# Tuning a Minibinder for Cofilin

The target is cofilin, a small protein that binds actin and helps remodel its filaments; the sequence here is fungal.

Target sequence: MSRSGVAVASDCVTTFEELKLRKSSRYIIYKLNETKTQIVVDKASTETDYEAFLTDLPENDCRWAVYDFAYKLSEGEGERNKIVFISWSPDNAPVRV

Starting binder sequence: QKNLRFTIGEDENGEDYARPIGSDKPYDLQDAKNGPYIEVLKDSATSDDFVDLFLRTLDYILQ

This is the structural model for those sequences.
Amino acid sequence: MSRSGVAVASDCVTTFEELKLRKSSRYIIYKLNETKTQIVVDKASTETDYEAFLTDLPENDCRWAVYDFAYKLSEGEGERNKIVFISWSPDNAPVRV
Amino acid sequence: QKNLRFTIGEDENGEDYARPIGSDKPYDLQDAKNGPYIEVLKDSATSDDFVDLFLRTLDYILQ
């Protein structure tokens, strides 16, 4: 629990674990619930186009995300996956609590 | 516009980091309040580490 008293819902951890271990999604987006008391899952997606992920992020609201980013080490080698954690806080988000 | 273009680099110790396209510096958590923050999760990261990232970034956003 953060200093603000906001908790992370268990589904956030479960969906992350499924992405990491089972490759169930390419990315997961998380949000504050309406009362701003919990972080909850907003969406999980298998879309591989990064532009689809960018489209799912609202221009006027905060989100978090994990994204399973495909990364090549060098020419001819296999692809490696790196999971990144993203905090999205656009300048025109509503006034924070 | 959604300026969330980044690249992954490797530092001198072999640790992965993310940085915005056009910058030679990694994302700084203190800037999460006013822009995106991206961190590469280690293969060894636990569920507790994952939860901690939410809480740490939330603390900066709410400042």

All structures and effects below were computed by a prediction model, and none has been confirmed by experiment.

## Strand 3 and the N-terminal loop

The first variant carried Ile38→Ser + Leu55→Lys, and compared with the template, here the starting design, it was predicted to sharply reduce affinity for the target. Ile38, on the binder's strand 3, had rested against the target's Val84 and Ile86; Ser38 only grazed that area. Leu55, on helix 2, had covered the target's Met1 and Ser2, while Lys55 kept only Ser2. Both replacements put a polar or charged side chain where a greasy one had been, which probably weakened the contact, though the pair cannot be separated. The template stayed unchanged.

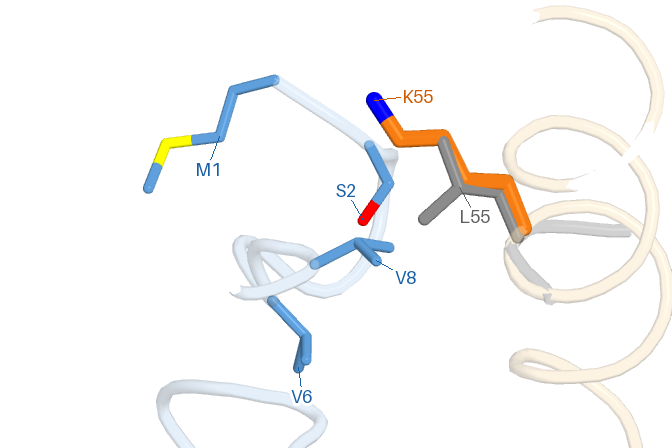
Leu55→Lys near the target's Met1, Ser2, Val6 and Val8, with the old side chain in gray, the new one in orange and the target's residues in blue. Each close-up shows one of several predicted models, with close polar atoms joined by dashes; the text goes by what most predictions agree on, which may be fewer bonds.

Under Leu4→Tyr, predicted affinity for the target held about steady. Residue 4 lies in the binder's N-terminal loop, where its backbone hydrogen-bonded to the target's Tyr50, and that bond remained. Leu4 had also touched the target's Phe53, Leu54, Ile86 and Trp88; Tyr4 kept only Trp88. Nearby, the binder's Lys2 gave up hydrogen bonds to the backbone of the target's Leu54 and Leu57 but formed a salt bridge with Asp91. These gains and losses may have roughly canceled. The template was kept.

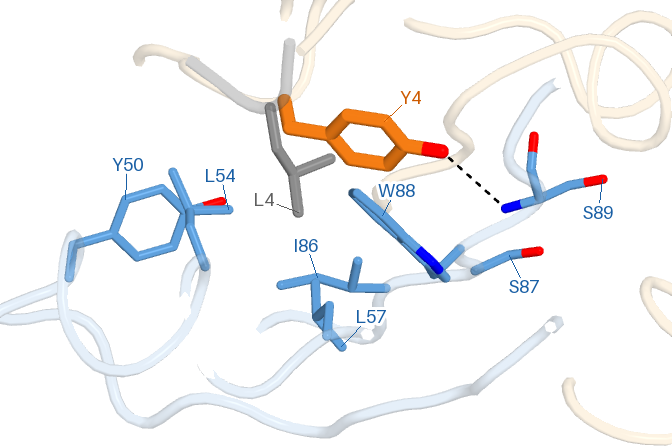
Leu4→Tyr with the target's Tyr50, Leu54, Leu57, Ile86, Ser87, Trp88 and Ser89.

Should the binder carry Tyr37→Ile, its affinity for the target was expected to fall. Residue 37 is on strand 3, paired backbone to backbone with the target's Ser87. Ile37 kept that pairing and also touched Ser87 with its side chain. The losses came from its neighbors: binder residues Lys33 and Gly35 both lost their backbone hydrogen bonds to the target's Ser89. Weaker anchoring at that end of the strand may explain the drop. This replacement was not carried forward.

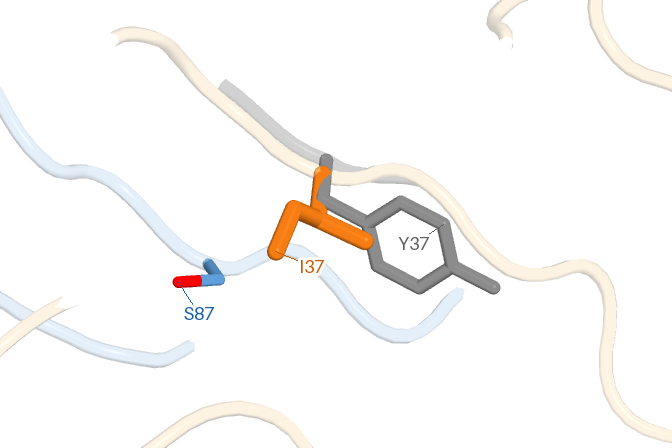
Tyr37→Ile beside the target's Ser87.

Glu39→Lys, compared with the template, was predicted to enhance affinity for the target. Residue 39 is also on strand 3, and its backbone paired with that of the target's Phe85 both before and after. Neither side chain made a listed contact with the target. Around it, the binder's Asn34 gained a hydrogen bond to the target's Asp91, and Pro36 and Tyr37 settled against Trp88 and Ser87, while Lys33 lost its bond to Ser89. These shifts do not clearly explain the gain. Lys39 became part of the template.

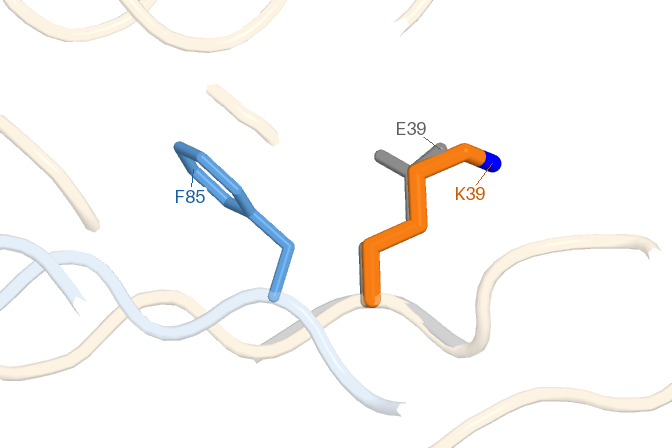
Glu39→Lys beside the target's Phe85.

## Helix 2 and strand 1

Under Ser44→Asp + Phe54→Ala, predicted affinity for the target went up. Ser44, in the loop before helix 2, had no steady contact; Asp44 came lightly against the target's Lys20. On helix 2, Phe54 had filled a space lined by the target's Val8, Tyr30, Ile39, Trp64 and Phe85, and Ala54 touched only Phe85. That is a large loss of contact, so the gain must have another source. One possibility is charge: Asp44 brought a negative side chain near Lys20, and the binder's neighboring Asp43 formed a salt bridge with the target's Lys82. The two replacements were not tested apart. Both joined Lys39 in the template.

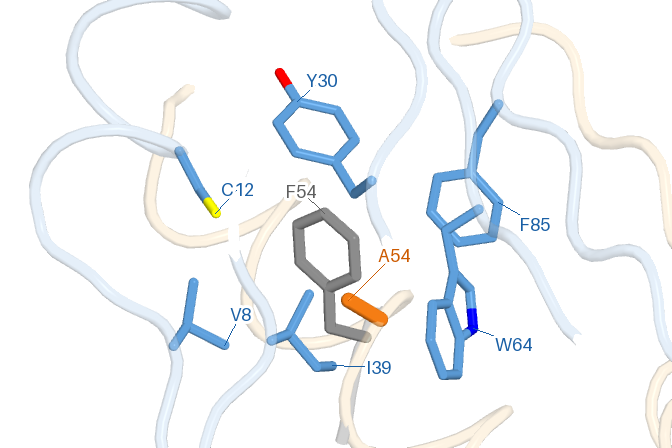
Phe54→Ala with the target's Val8, Cys12, Tyr30, Ile39, Trp64 and Phe85.

Should the binder carry Lys39→Ala + Ala54→Leu, its affinity for the target was expected to hold about steady. Ala39 preserved the backbone pairing with the target's Phe85. Leu54 regained much of the lost ground, reaching the target's Val8, Ile39 and Trp64 as well as Phe85. Even so, the added contact brought no predicted benefit. Elsewhere, the binder's Arg5 lost a salt bridge with the target's Glu51. A gain from one replacement could have hidden a loss from the other. The template stood.

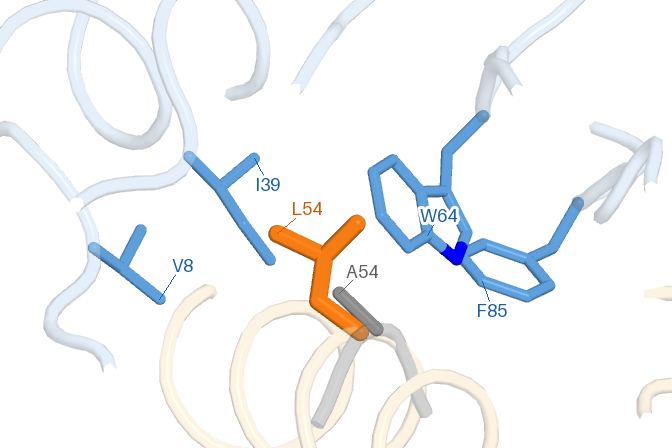
Ala54→Leu with the target's Val8, Ile39, Trp64 and Phe85.

Phe6→Lys, compared with the template, was predicted to reduce affinity for the target by a wide margin. Phe6, on strand 1, had pressed against the target's Tyr50, Phe69 and Val84. Lys6 formed a hydrogen bond with Tyr50 but lost contact with Phe69 and Val84. A charged side chain is a poor substitute for an aromatic one on such a greasy surface, which likely accounts for much of the fall. Phe6 was retained.

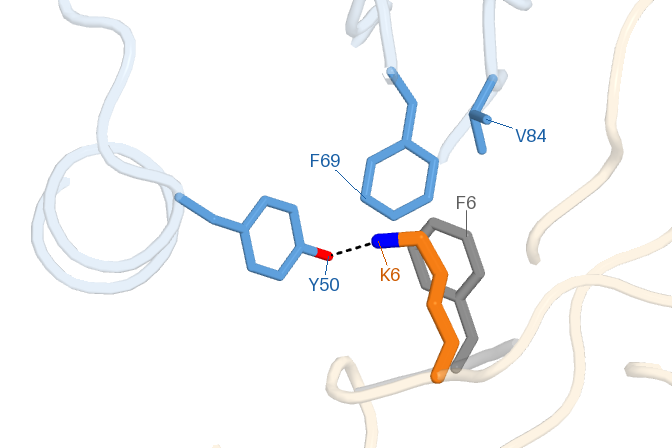
Phe6→Lys with the target's Tyr50, Phe69 and Val84.

Under Ile61→Val + Gln63→Leu, predicted affinity for the target went down sharply. Ile61, near the end of helix 2, had rested against the target's Trp64, Ser89 and Val95. The shorter Val61 only brushed Cys62 and Ser89. Residue 63, at the chain's end, had no steady contact in either form. Backbone bonds from the binder's Lys33 and Gly35 to the target's Ser89 also disappeared. The smaller side chain at 61 may have left a gap, but the pair was tested only together. Neither replacement was kept.

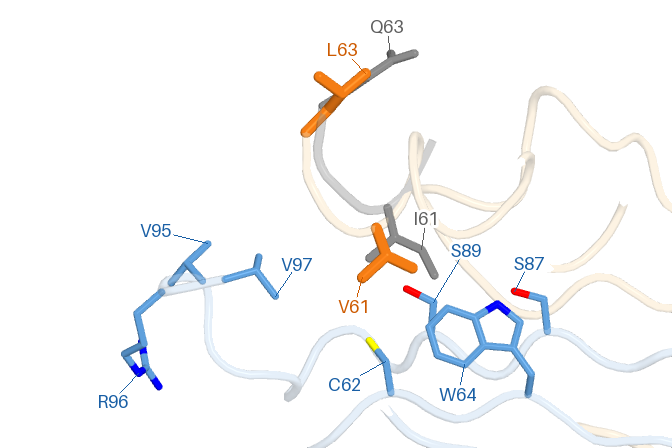
Ile61→Val + Gln63→Leu with the target's Cys62, Trp64, Ser87, Ser89, Val95, Arg96 and Val97.

Should the binder carry Asp59→Asn + Ile61→Val, its affinity for the target was expected to fall. Asp59, on helix 2, had touched the target's Ser2 and Arg3 and hydrogen-bonded to the backbone of Arg3; Asn59 had no steady contact. Val61 this time kept Trp64 and met Cys62, but lost Ser89 and Val95. Losing a negative charge near Arg3 and trimming Ile61 could each have contributed, and the variant does not say which mattered more. The template remained as it was.

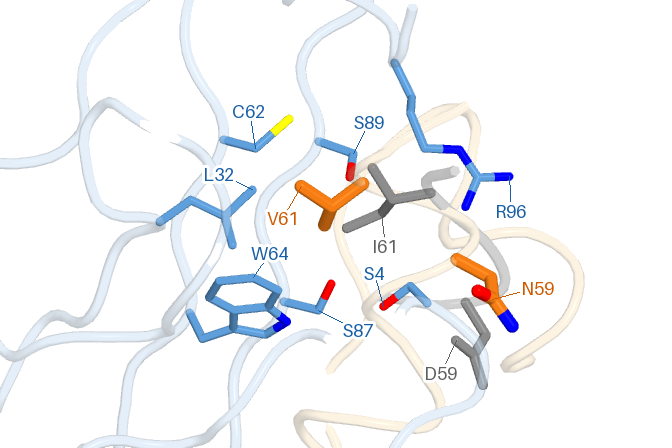
Ile61→Val + Asp59→Asn with the target's Ser4, Leu32, Cys62, Trp64, Ser87, Ser89 and Arg96.

Ala54→Met + Thr57→Ser, compared with the template, was predicted to leave affinity for the target about the same. Met54 reached the target's Val8, Tyr30, Ile39 and Trp64 while keeping Phe85. One helical turn on, Ser57 preserved the hydrogen bond to Trp64 but no longer touched Phe85 or Ser87. The salt bridge between the binder's Asp43 and the target's Lys82 was lost too. Extra contact at 54 may have been offset by these losses. Neither replacement was adopted.

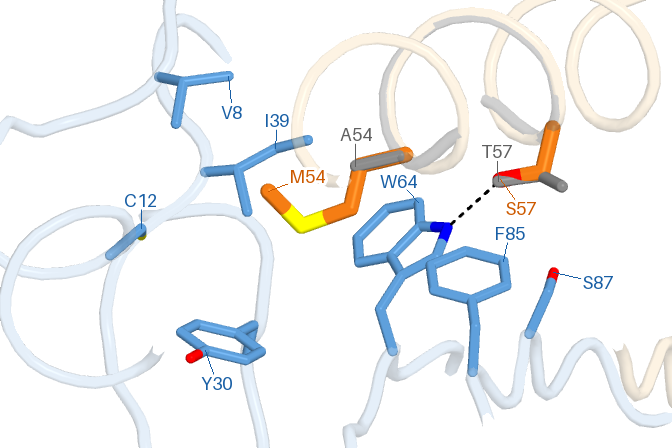
Ala54→Met + Thr57→Ser with the target's Val8, Cys12, Tyr30, Ile39, Trp64, Phe85 and Ser87.

## The helix core and the charged edge

Under Tyr37→Ala + Phe50→Gln, predicted affinity for the target went down sharply. Tyr37 had touched the target's Phe85 and paired with the backbone of Ser87. Phe50, on helix 2, had been buried among the target's Cys12, Phe16, Tyr30, Val66 and Phe85. For the variant, the model found no placement it could trust, so its new contacts cannot be described. Swapping a large aromatic for polar Gln in so greasy a setting is a plausible cause, but the smaller residue at 37 may have contributed. Both original residues stayed.

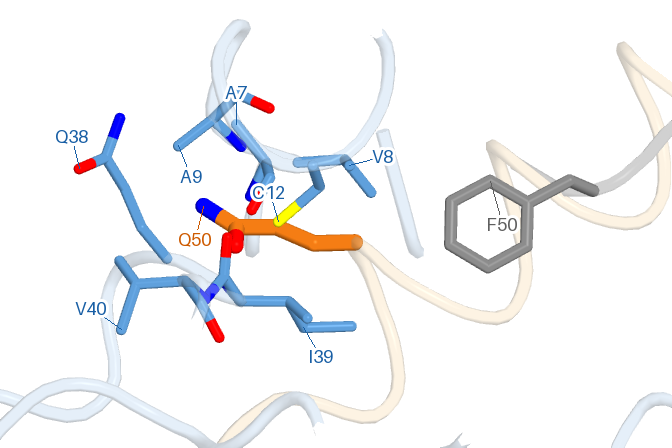
Phe50→Gln, laid onto the earlier design's pose, near the target's Ala7, Val8, Ala9, Cys12, Gln38, Ile39 and Val40.

Should the binder carry Leu55→Phe, its affinity for the target was expected to hold about steady. Leu55 had covered the target's Met1, Ser2 and Val8. Phe55 kept all three and added Ile39. Close by, the binder's Asp59 exchanged its hydrogen bond to the backbone of Arg3 for a salt bridge with that same target residue. Both side chains are greasy, which may be why the swap was tolerated. Leu55 was kept.

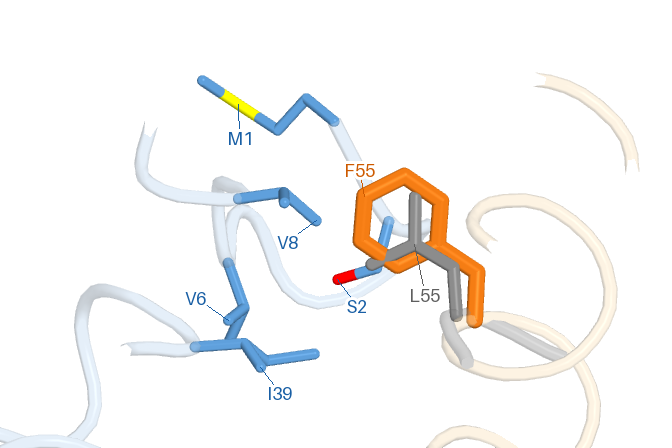
Leu55→Phe with the target's Met1, Ser2, Val6, Val8 and Ile39.

Asp16→Asn, compared with the template, was predicted to preserve affinity for the target, more or less. Asp16, on strand 2, had formed salt bridges with the target's Arg80 and Lys82. Asn16, which has no charge, could form neither and made only light contact with Tyr71 and Lys82. The binder's Lys2 recovered contacts with the target's Leu54 and Leu57, which may have made up for part of the loss. The template did not change.

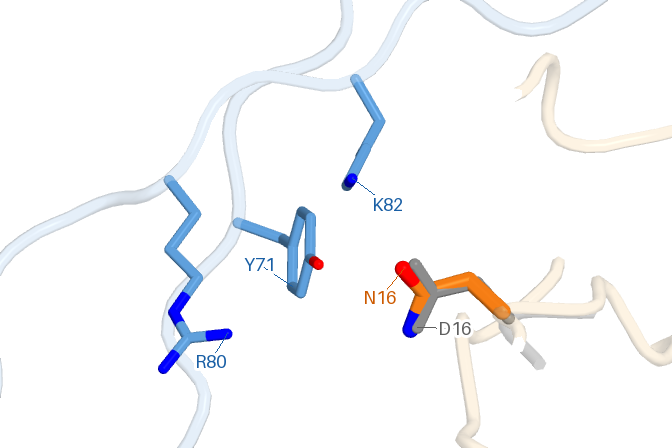
Asp16→Asn with the target's Tyr71, Arg80 and Lys82.

Under Gln63→Asp, predicted affinity for the target held about steady. Residue 63, the last in the chain, had no steady contact with the target before or after. With nothing nearby to hold, the added negative charge probably had little to act on. Gln63 stayed.

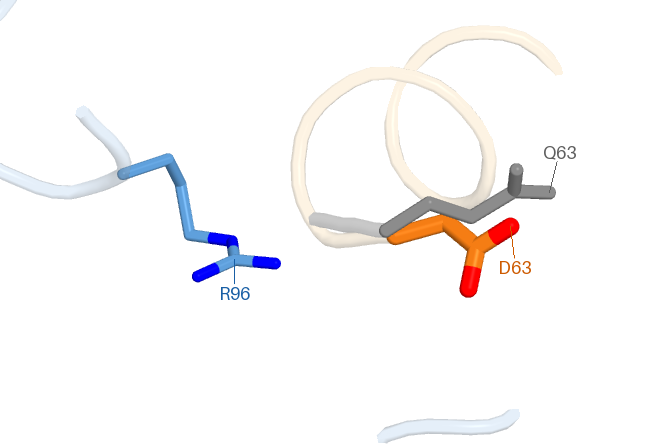
Gln63→Asp near the target's Arg96.

## The strands again, and the chain's two ends

Should the binder carry Tyr37→Ile, now on the improved template, its affinity for the target was expected to hold about steady. Ile37 gave up the target's Phe85 for Ser87 and kept its backbone pairing with Ser87. As on the starting design, the backbone bonds from the binder's Lys33 and Gly35 to the target's Ser89 vanished, yet this time no clear penalty followed. The contacts do not show why the two backgrounds differed. Tyr37 was retained.

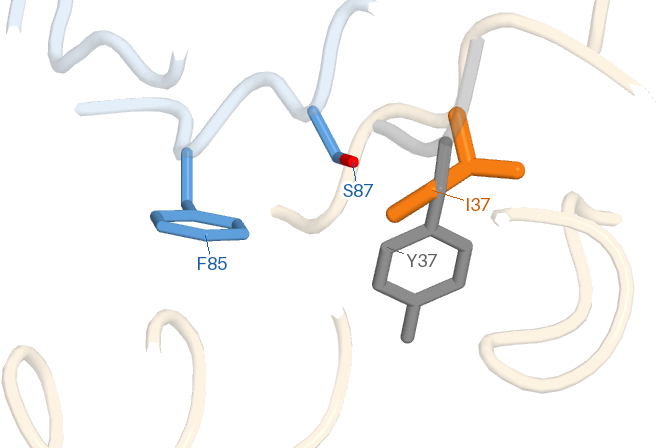
Tyr37→Ile with the target's Phe85 and Ser87.

Leu4→Trp, compared with the template, was predicted to reduce affinity for the target. Leu4 had hydrogen-bonded through its backbone to the target's Tyr50 and touched Leu54, Leu57 and Trp88. Trp4 kept Leu54 and Trp88 but lost Leu57 and the backbone bond. The bulk of Trp may have pushed the loop out of its best position. Leu4 stayed in place.

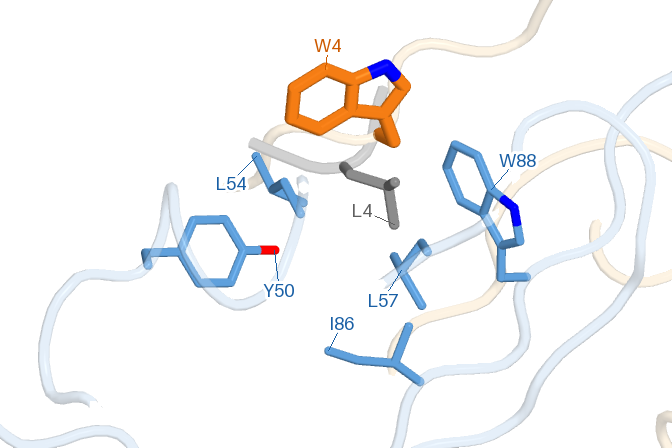
Leu4→Trp with the target's Tyr50, Leu54, Leu57, Ile86 and Trp88.

Under Gln1→Val + Leu62→Tyr, predicted affinity for the target went down. Gln1, at the start of the chain, had no steady contact, and Val1 found the target's Trp88. Leu62, near the end of helix 2, had lightly touched the target's Ser4, Val95 and Arg96; Tyr62 turned to Leu32 instead. Meanwhile the binder's Gly35 lost its backbone bond to Ser89, and Ile61 lost Val95. The new contacts evidently did not repay those losses, and the two replacements cannot be judged separately. Neither was kept.

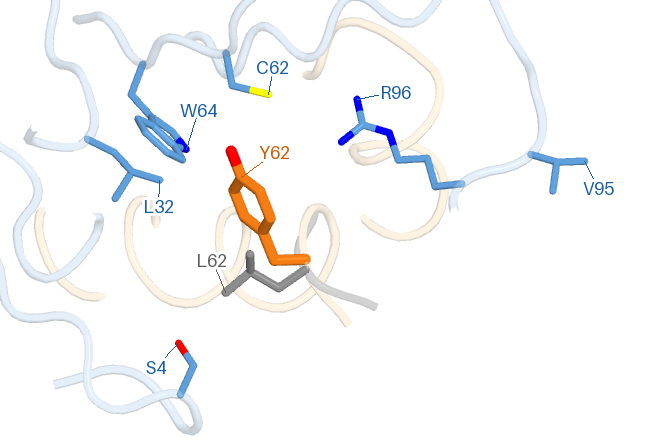
Leu62→Tyr with the target's Ser4, Leu32, Cys62, Trp64, Val95 and Arg96.

Should the binder carry Pro36→Val, its affinity for the target was expected to hold about steady. Residue 36, on strand 3, touched the target's Trp88 in both forms. The binder's Ile8 also gained contact with Lys82. Val is greasy like Pro, so it may have served equally well against Trp88. The template was left as it stood.

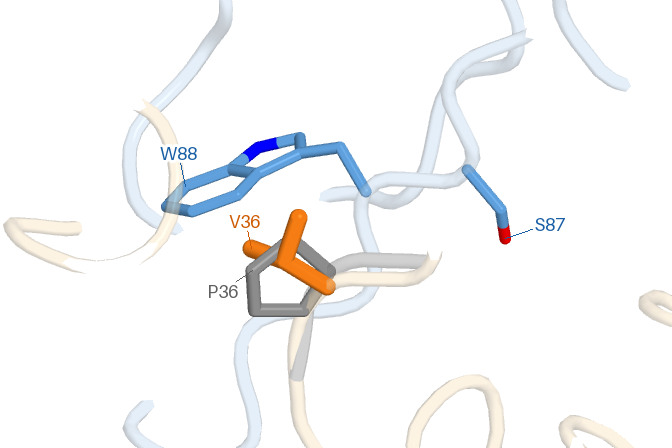
Pro36→Val with the target's Ser87 and Trp88.

The best design overall therefore carried Glu39→Lys + Ser44→Asp + Phe54→Ala, and its predicted affinity was far above that of the starting design.

Final binder sequence: QKNLRFTIGEDENGEDYARPIGSDKPYDLQDAKNGPYIKVLKDDATSDDFVDLALRTLDYILQ

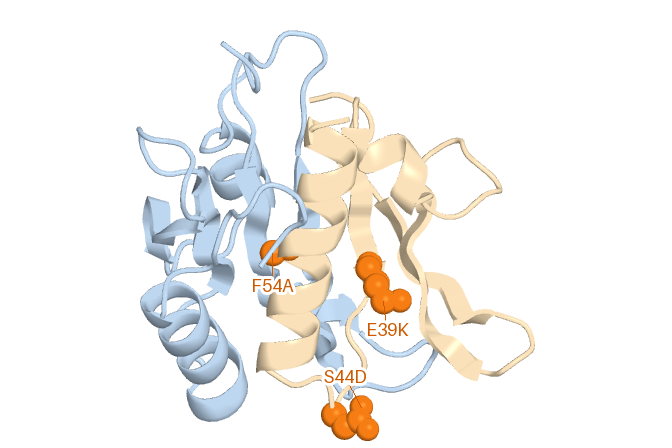
The whole final complex, with the target in pale blue, the binder in pale orange and the side chains that differ from the start as orange spheres.

## What cofilin wants from a binder

The predictions favor a greasy core with well-placed charge around it. Position 6 gives the clearest lesson: keep Phe against the target's Phe69 and Val84, and avoid Lys. Position 50 probably wants a large aromatic too, and position 38 a greasy side chain, though each was tested only alongside another replacement. Position 55 accepted Leu or Phe; Lys there appeared only in a poor pair. Ile61 looks worth keeping, since both variants with Val fell, each with a second replacement.

More contact was not always better. At position 54, Ala came in with a gain shared with Asp44, and neither Leu nor Met, each tested in a pair, improved on it. At position 4, Leu served well and Tyr matched it on the starting design, but Trp is best avoided.

On strand 3, Lys is favored over Glu at 39, for reasons the contacts leave open. Position 36 accepted Pro or Val, and Tyr is the safer choice at 37, where Ile cost affinity in one background but not the other. Acidic residues near the target's Lys20 and Lys82 may help, as at 43 and 44, yet losing the charge at 16 made little difference. Position 63 seems free to vary, at least between Gln and Asp.